The target is a cyclase from Bacteroidaceae: MYQQETITKELHLQLSDENLAQFELDAKETERLGHIGTHMDCYMEAPRYKEYVTDAVVVDCRNGLPADEYFNNLDIEGKALVLYTGNMATNDYATKDFFMFDMKLNWDSLAALLYNHPKFILIDSHGLGMFSQHRLFDMECEKNGCFLIMCLMLEGEEILNIKKLKIEIDKEMPSTGKPCRVYGF

The starting design is a 63-residue minibinder: SVDFSKMTPEEIEAYLREKVAELYKKNGSDDDESVDKLTKSIIEEVDFSSFSLLVLHQFFKLN

Predicted complex (target, then binder):
């Protein structure tokens, strides 16, 4: 009997011990630490489990967000929707260009993402919206039973071949941000 | 006119917090566009460290 080895790819941002220590010294508040690196936003309720294994649908957004009807036809109910923007591959984490990246998502496009009820939306960017939109868009996801995970490290064409995710969540982080480890296969 | 290049990141965050509060008090939530334009101009003008930019970005996640 032959078994094919599944190659697991780590999709969470790897911060050096030095950088992480510096962030911890400078943050002054645990609340800020929960929103550093790859993390889930939880403003209303934390997810029930600290680990999920789910099917994933990766959408190539490197040339812009697809039209709303593309998402209306996706088989993503209860699954992970991954928006591969290219931001983390092109711009270093927490730089000007990283935070100024704008996928141009508006309320109508957010509704399209949520139309088929994904359990998770994951993105390799600072969030779904810009500045004042961050909290509002994240809470809209949560109202729809969907958790947003941001600041994924996505790079290369092989990302498009990911079919499943393992998502590990630090649920007990005393913050509205919950650090995550994410693996694709 | 404010010269952000002469301010510390903490001073800039305090300035942003005060101006955001003023904008929303005066005009309500309809000033999100003005808040976003102000924030964009600060980020584009000042040579922040990655941590200082992270703190400014987190302002919108924590407030």
């Amino acid at each position: 009997m032959y078994q094919q080895e599944t190659i697991t790819k780590e999709l969470h941002l790897q911060l050096s011990d030095e950088n992480l220590a510096q962030f911890e010294l400078d943050a002054k508040e645990t609340e800020r630490l929960g929103h550093i690196g790859t993390h889930m936003d939880c403003y209303m309720e934390a997810p029930r489990y600290k680990e999920y294994v789910t099917d994933a649908v990766v959408v190539d957004c490197r040339n812009g967000l697809p039209a709303d009807e593309y998402f209306n036809n996706l088989d993503i109910e209860g699954k992970a929707l991954v928006l591969y923007t290219g931001n983390m591959a092109t711009n270093d984490y927490a730089t000007k260009d990283f935070f100024m990246f704008d996928m141009k998502l508006n309320w109508d496009s957010l509704a399209a993402l949520l139309y088929n009820h994904p359990k998770f939306i994951l993105i390799d960017s600072h969030g779904l919206g810009m500045f004042s939109q961050h909290r509002l868009f994240d809470m809209e996801c949560e109202k729809n039973g969907c958790f947003l995970i941001m600041c994924l490290m996505l790079e290369g064409e092989e990302i498009l071949n990911i079919k499943k995710l393992k998502i590990e969540i630090d649920k007990e982080m005393p913050s509205t941000g919950k650090p995550c480890r994410v693996y694709g296969f | 006119s404010v010269d952000f290049s002469k301010m510390t990141p903490e001073e800039i965050e305090a300035y942003l917090r005060e101006k955001v509060a003023e904008l929303y008090k005066k005009n309500g939530s309809d000033d999100d566009e003005s808040v976003d334009k102000l924030t964009k101009s600060i980020i584009e003008e000042v040579d922040f460290s990655s941590f200082s930019l992270l703190v400014l970005h987190q302002f919108f996640k924590l407030n």

The site has a hydrophobic middle and polar margins. Binder helix 2 lies against target M100, F131 and S132. Helix 3 runs from target F23, D26 and A94, past F99, to a polar cluster of target H35, D41, H126 and H134. All structures and binding effects here are computed, not measured.

We begin with D32S+F60Q. Binder D32 rests against target S132, and F60 against target F131 and S132. Versus the starting design, this variant is predicted to be much the weaker binder. No reliable pose emerges; losing the aromatic packing may be responsible, but the two mutations cannot be separated.

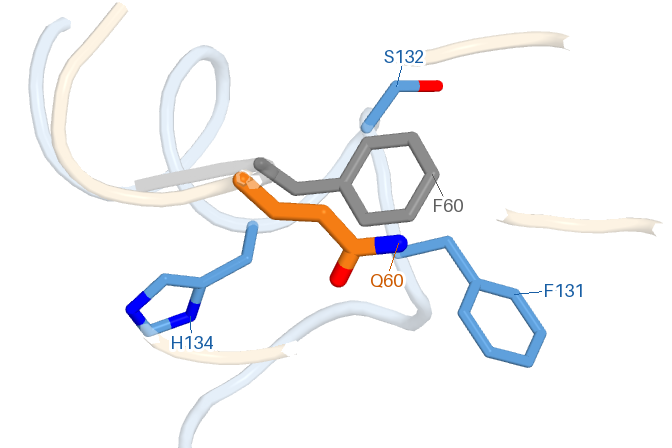
F60Q beside target F131, S132 and H134, with the old side chain gray, the new one orange and target residues blue. The close-ups each come from a single predicted structure, whose polar contacts are dashed; only those that persist from model to model count as bonds in the text.

K40V+K61W replaces two lysines. K40 touches target M100, while K61 meets target H35 and Y43 and forms a salt bridge with D41. If this pair is introduced, binding is expected to weaken sharply. The binder cannot be placed with confidence, perhaps because the salt bridge is gone.

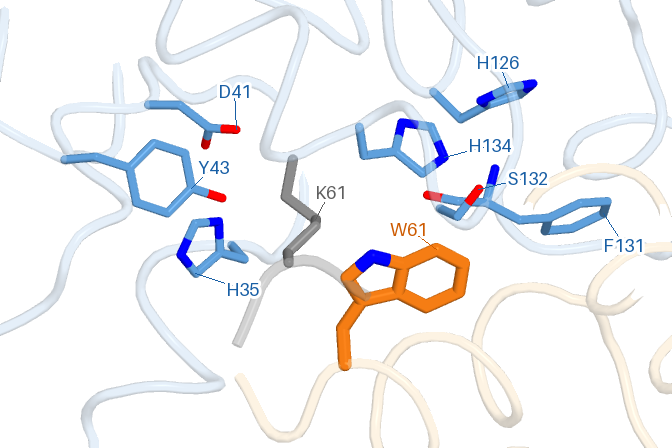
K61W, overlaid on the earlier pose, near target H35, D41, Y43 and H134.

F51Q+L62F alters both ends of helix 3, where F51 covers target F23, D26 and A27, and L62 touches target E31. The prediction flags a possible large loss of affinity. Without a dependable pose, the cause stays open.

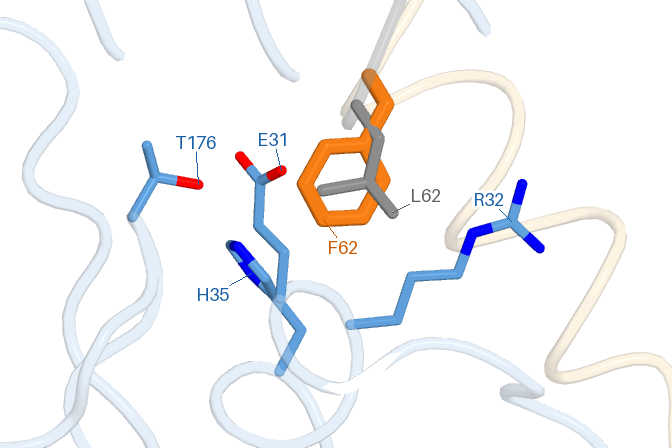
L62F near target E31, R32, H35 and T176.

K40E+Q58R reverses the charge beside target M100 and replaces a glutamine that touches target H35 and hydrogen-bonds to the backbone of target R32. With this pair, modelled binding weakens greatly. There is no trustworthy pose, though an arginine next to target R32 could be repelled.

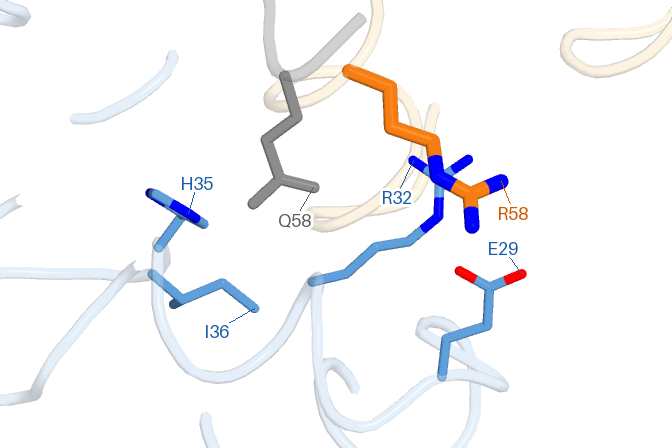
Q58R, overlaid on the earlier pose, near target E29, R32, H35 and I36.

H57N changes a histidine that sits against target F99, H126 and H134, hydrogen-bonding to the last. The model suggests that this leaves affinity far lower than before. No convincing complex forms, and asparagine is probably too small to fill the ring's place.

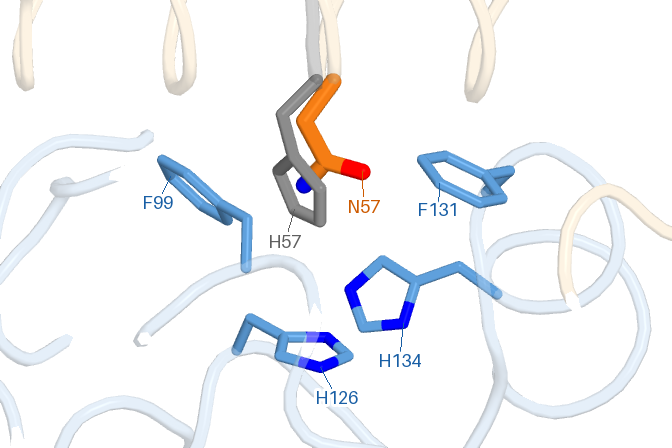
H57N among target F99, H126, F131 and H134.

V35L enlarges a helix 2 residue with no consistent target contact. The variant is expected to show stronger binding than the starting design, and becomes the working design. Leucine makes no consistent contact either, so the interface offers no explanation; its greater helix propensity may help.

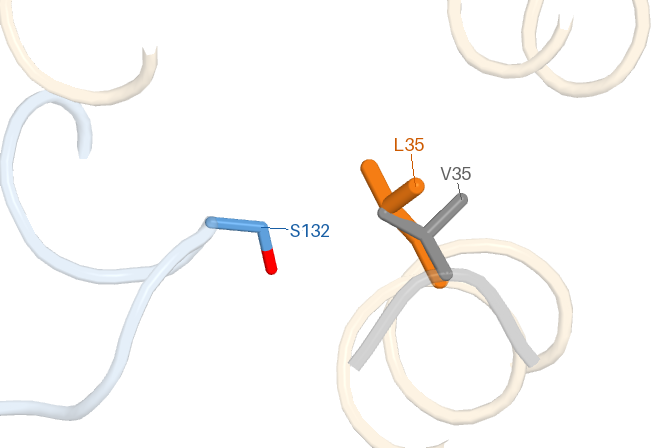
V35L with target S132.

In D32H+F51R, the aspartate being replaced only grazes target S132 and L136, and the phenylalanine lies on target Q22, F23 and D26. Versus the working design, this is predicted to be the stronger binder, and both mutations are kept. Binder H32 hydrogen-bonds to target S132 and leans on L136. R51 retains the phenylalanine's partners and adds a salt bridge to target D26. Arginine plausibly suits this spot by offering both a long packing surface and a charge, though either mutation could carry the gain.

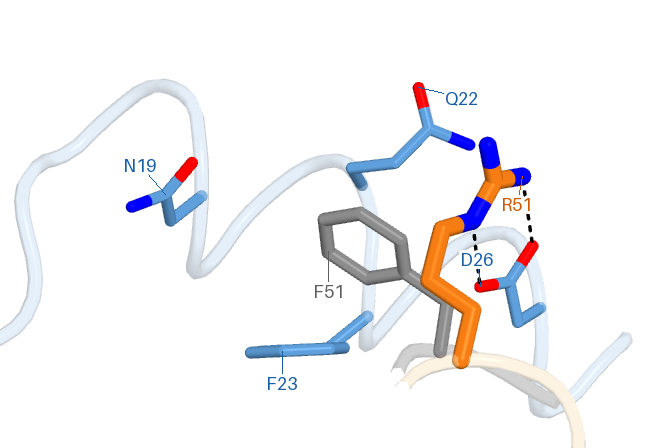
F51R beside target N19, Q22, F23 and D26.

V55F replaces a helix 3 valine that touches target D26 and makes a backbone hydrogen bond to target R32. If it is introduced, predicted binding stays about the same, so the valine remains. The ring keeps the hydrogen bond and packs against target R32 instead of D26, apparently an even trade here.

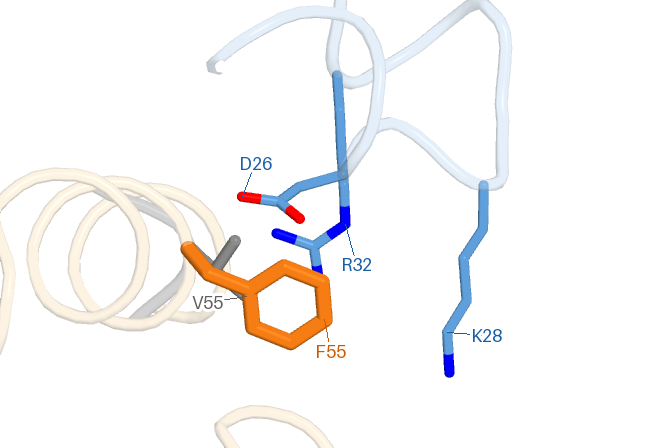
V55F near target D26, K28 and R32.

H57Q puts a glutamine where the histidine meets target F99, H126 and H134. The calculation flags a possible steep drop in affinity. The pose is uncertain, as with asparagine, suggesting that an amide of either length cannot stand in for the ring.

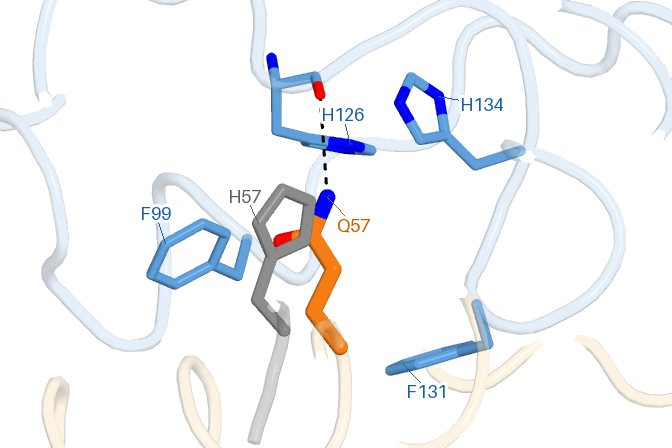
H57Q among target F99, H126, F131 and H134.

S50L replaces the serine at the start of helix 3, which touches target A94 and hydrogen-bonds to its backbone. With S50L, computed binding weakens greatly. Leucine reaches target F23, A94 and T95, but the hydrogen bond disappears and binder L54 loses target F99. Extra nonpolar surface seems a poor substitute for a small polar anchor.

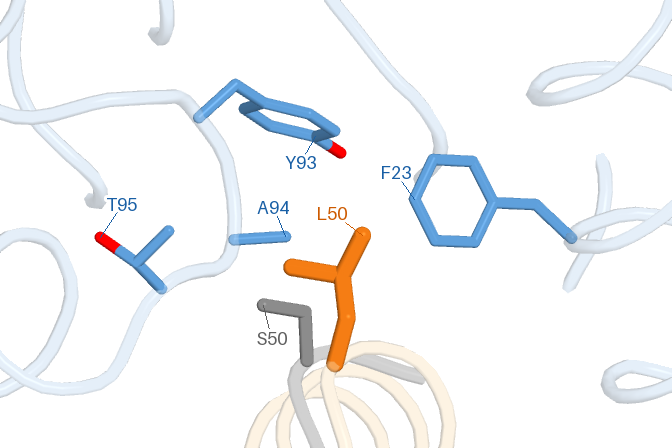
S50L beside target F23, Y93, A94 and T95.

L54F+K61Y introduces two aromatics. L54 sits on target F23 and F99; K61 pairs with target D41, hydrogen-bonds to H39 and touches H35. The model puts affinity far lower than before. F54 gains target D26, A27 and I36 but leaves F99, while Y61 reaches target H126, H134 and M150 but loses the salt bridge. The new contacts presumably fail to repay those losses.

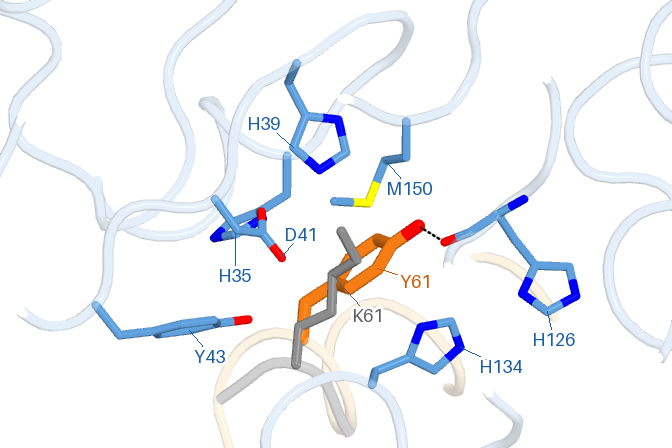
K61Y among target H35, H39, D41, H126, H134 and M150.

S50Y+V55W enlarges the serine bonded to target A94 and the valine beside target D26. The variant is expected to show much weaker binding than the working design. Y50 lies against target F23 and A94, and W55 against target R32. As with S50L, the hydrogen bond to target A94 is missing, a likely cause, although the tryptophan may contribute.

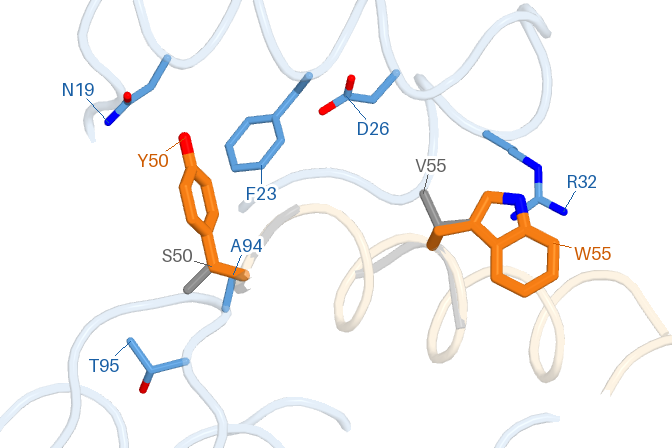
S50Y+V55W near target F23, D26, R32 and A94.

H57E+K61L changes the histidine against target F99, H126 and H134 and the lysine paired with target D41. Versus the working design, this is predicted to be a far weaker binder. E57 keeps target F99 and hydrogen-bonds to H134, while L61 touches only target H134. Removing a positive charge and adding a negative one probably suits the surroundings of target D41 poorly.

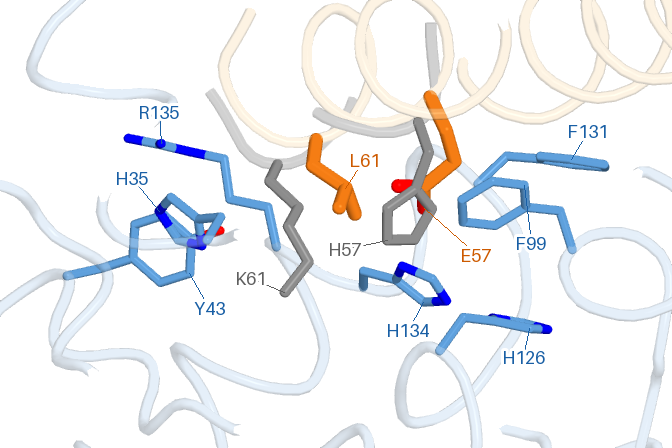
H57E+K61L among target H35, Y43, F99, H126 and H134.

T39V+R51K alters a threonine on target F131 and the arginine spanning target Q22, F23 and D26. If both are introduced, binding is predicted to weaken. V39 still meets target F131, but K51 merely touches target D26, without the salt bridge or the other packing. That points toward the arginine's loss, without isolating it.

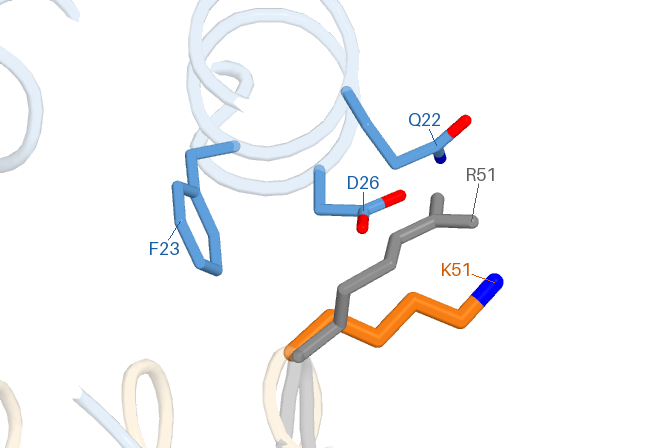
R51K beside target Q22, F23 and D26.

K61W+L62V replaces the lysine bonded to target H39 and D41, and the leucine against target E31 and R32. The prediction flags a possible affinity loss. W61 turns toward target F99, F131, H126 and H134, and V62 toward target H35 and Y43. The salt bridge goes, as does the packing of binder I43 on target F131 and binder L54 on target F99, so the indole may be displacing useful contacts.

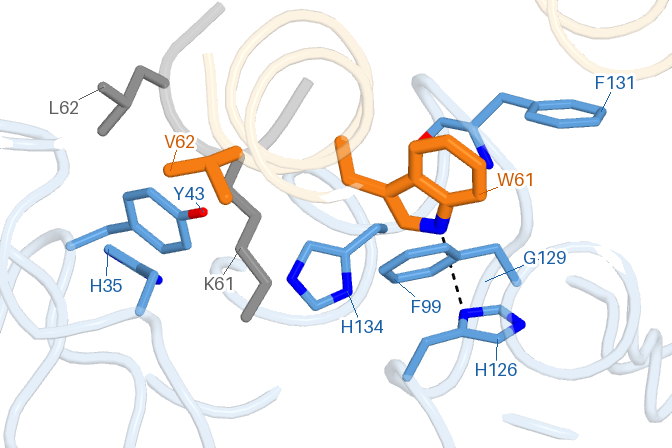
K61W+L62V among target H35, Y43, F99, H126, F131 and H134.

Y24E changes a helix 1 tyrosine with no lasting target contact. The model suggests that this leaves affinity higher than before, and it joins the working design. The glutamate also stays off the target, although binder K61 now touches target H134. Any effect is probably indirect, and the contacts do not establish its cause.

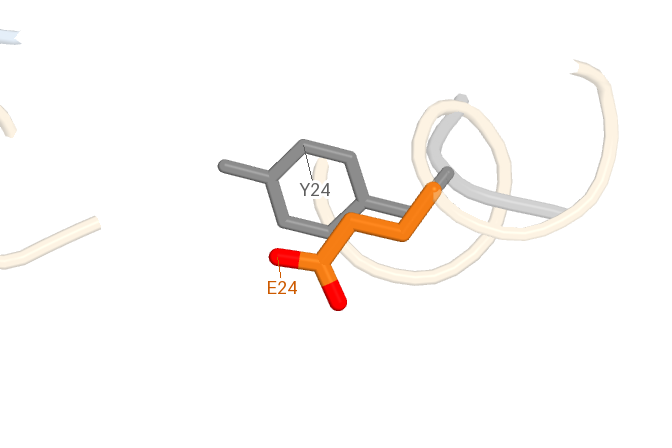
Y24E, with no target residue close enough to draw.

V55F now comes on the E24 background, where the valine still touches target D26 and bonds through its backbone to target R32. The variant is expected to bind more weakly than the working design. The backbone bond survives, but the ring finds no steady packing to replace target D26, which may explain the loss.

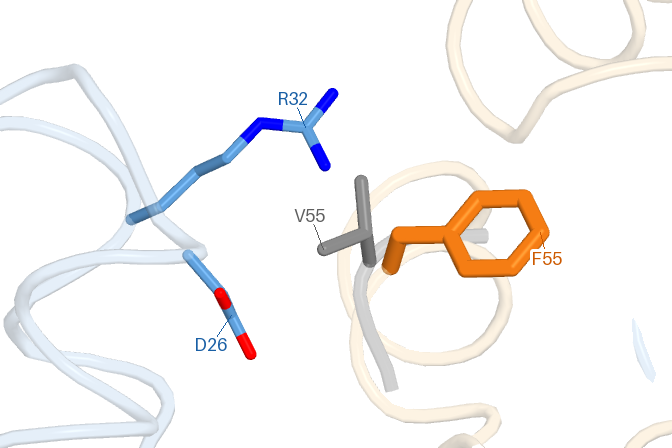
V55F near target D26 and R32.

V46G+V55F combines that mutation with one in the loop before helix 3, where V46 only brushes target K96. With this pair, predicted binding improves, and both are kept. G46 makes a backbone hydrogen bond to target K96, binder F48 settles against the same lysine, and F55 packs against target R32. Since V55F alone scores worse on this background, the gain points to glycine, at least alongside F55. Its flexibility may let the loop draw closer to the target.

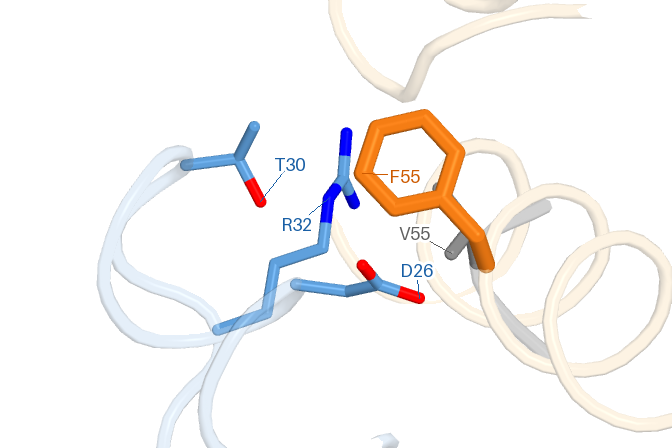
V55F near target D26, T30 and R32.

The best design overall, predicted to bind far better than the start, carries Y24E+D32H+V35L+V46G+F51R+V55F: SVDFSKMTPEEIEAYLREKVAELEKKNGSDDHESLDKLTKSIIEEGDFSSRSLLFLHQFFKLN

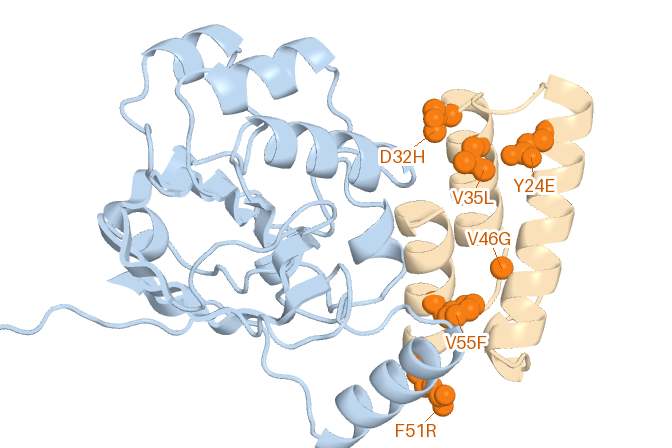
The final complex, with the target pale blue, the binder pale orange and side chains that differ from the start as orange spheres.

For this target, the predictions favor a nonpolar center, with binder I43, L53 and L54 covering target F23, K96, F99, M100 and F131, surrounded by specific polar contacts. The clearest preferences are histidine at binder position 57, against target F99, and a small hydrogen-bonding serine at 50, against the backbone of target A94. Paired mutations also support arginine at 51 for target D26 and lysine at 61 for target D41. Glycine at 46 is favored beside target K96, as are leucine at 35 and glutamate at 24 outside the interface, while phenylalanine at 55 depends on its context.

The predictions argue against amides at 57, bulky residues at 50 and uncharged replacements at 61, even when these touch more of the target. They also suggest caution at binder Q58 and F60, though each is changed only as part of a pair.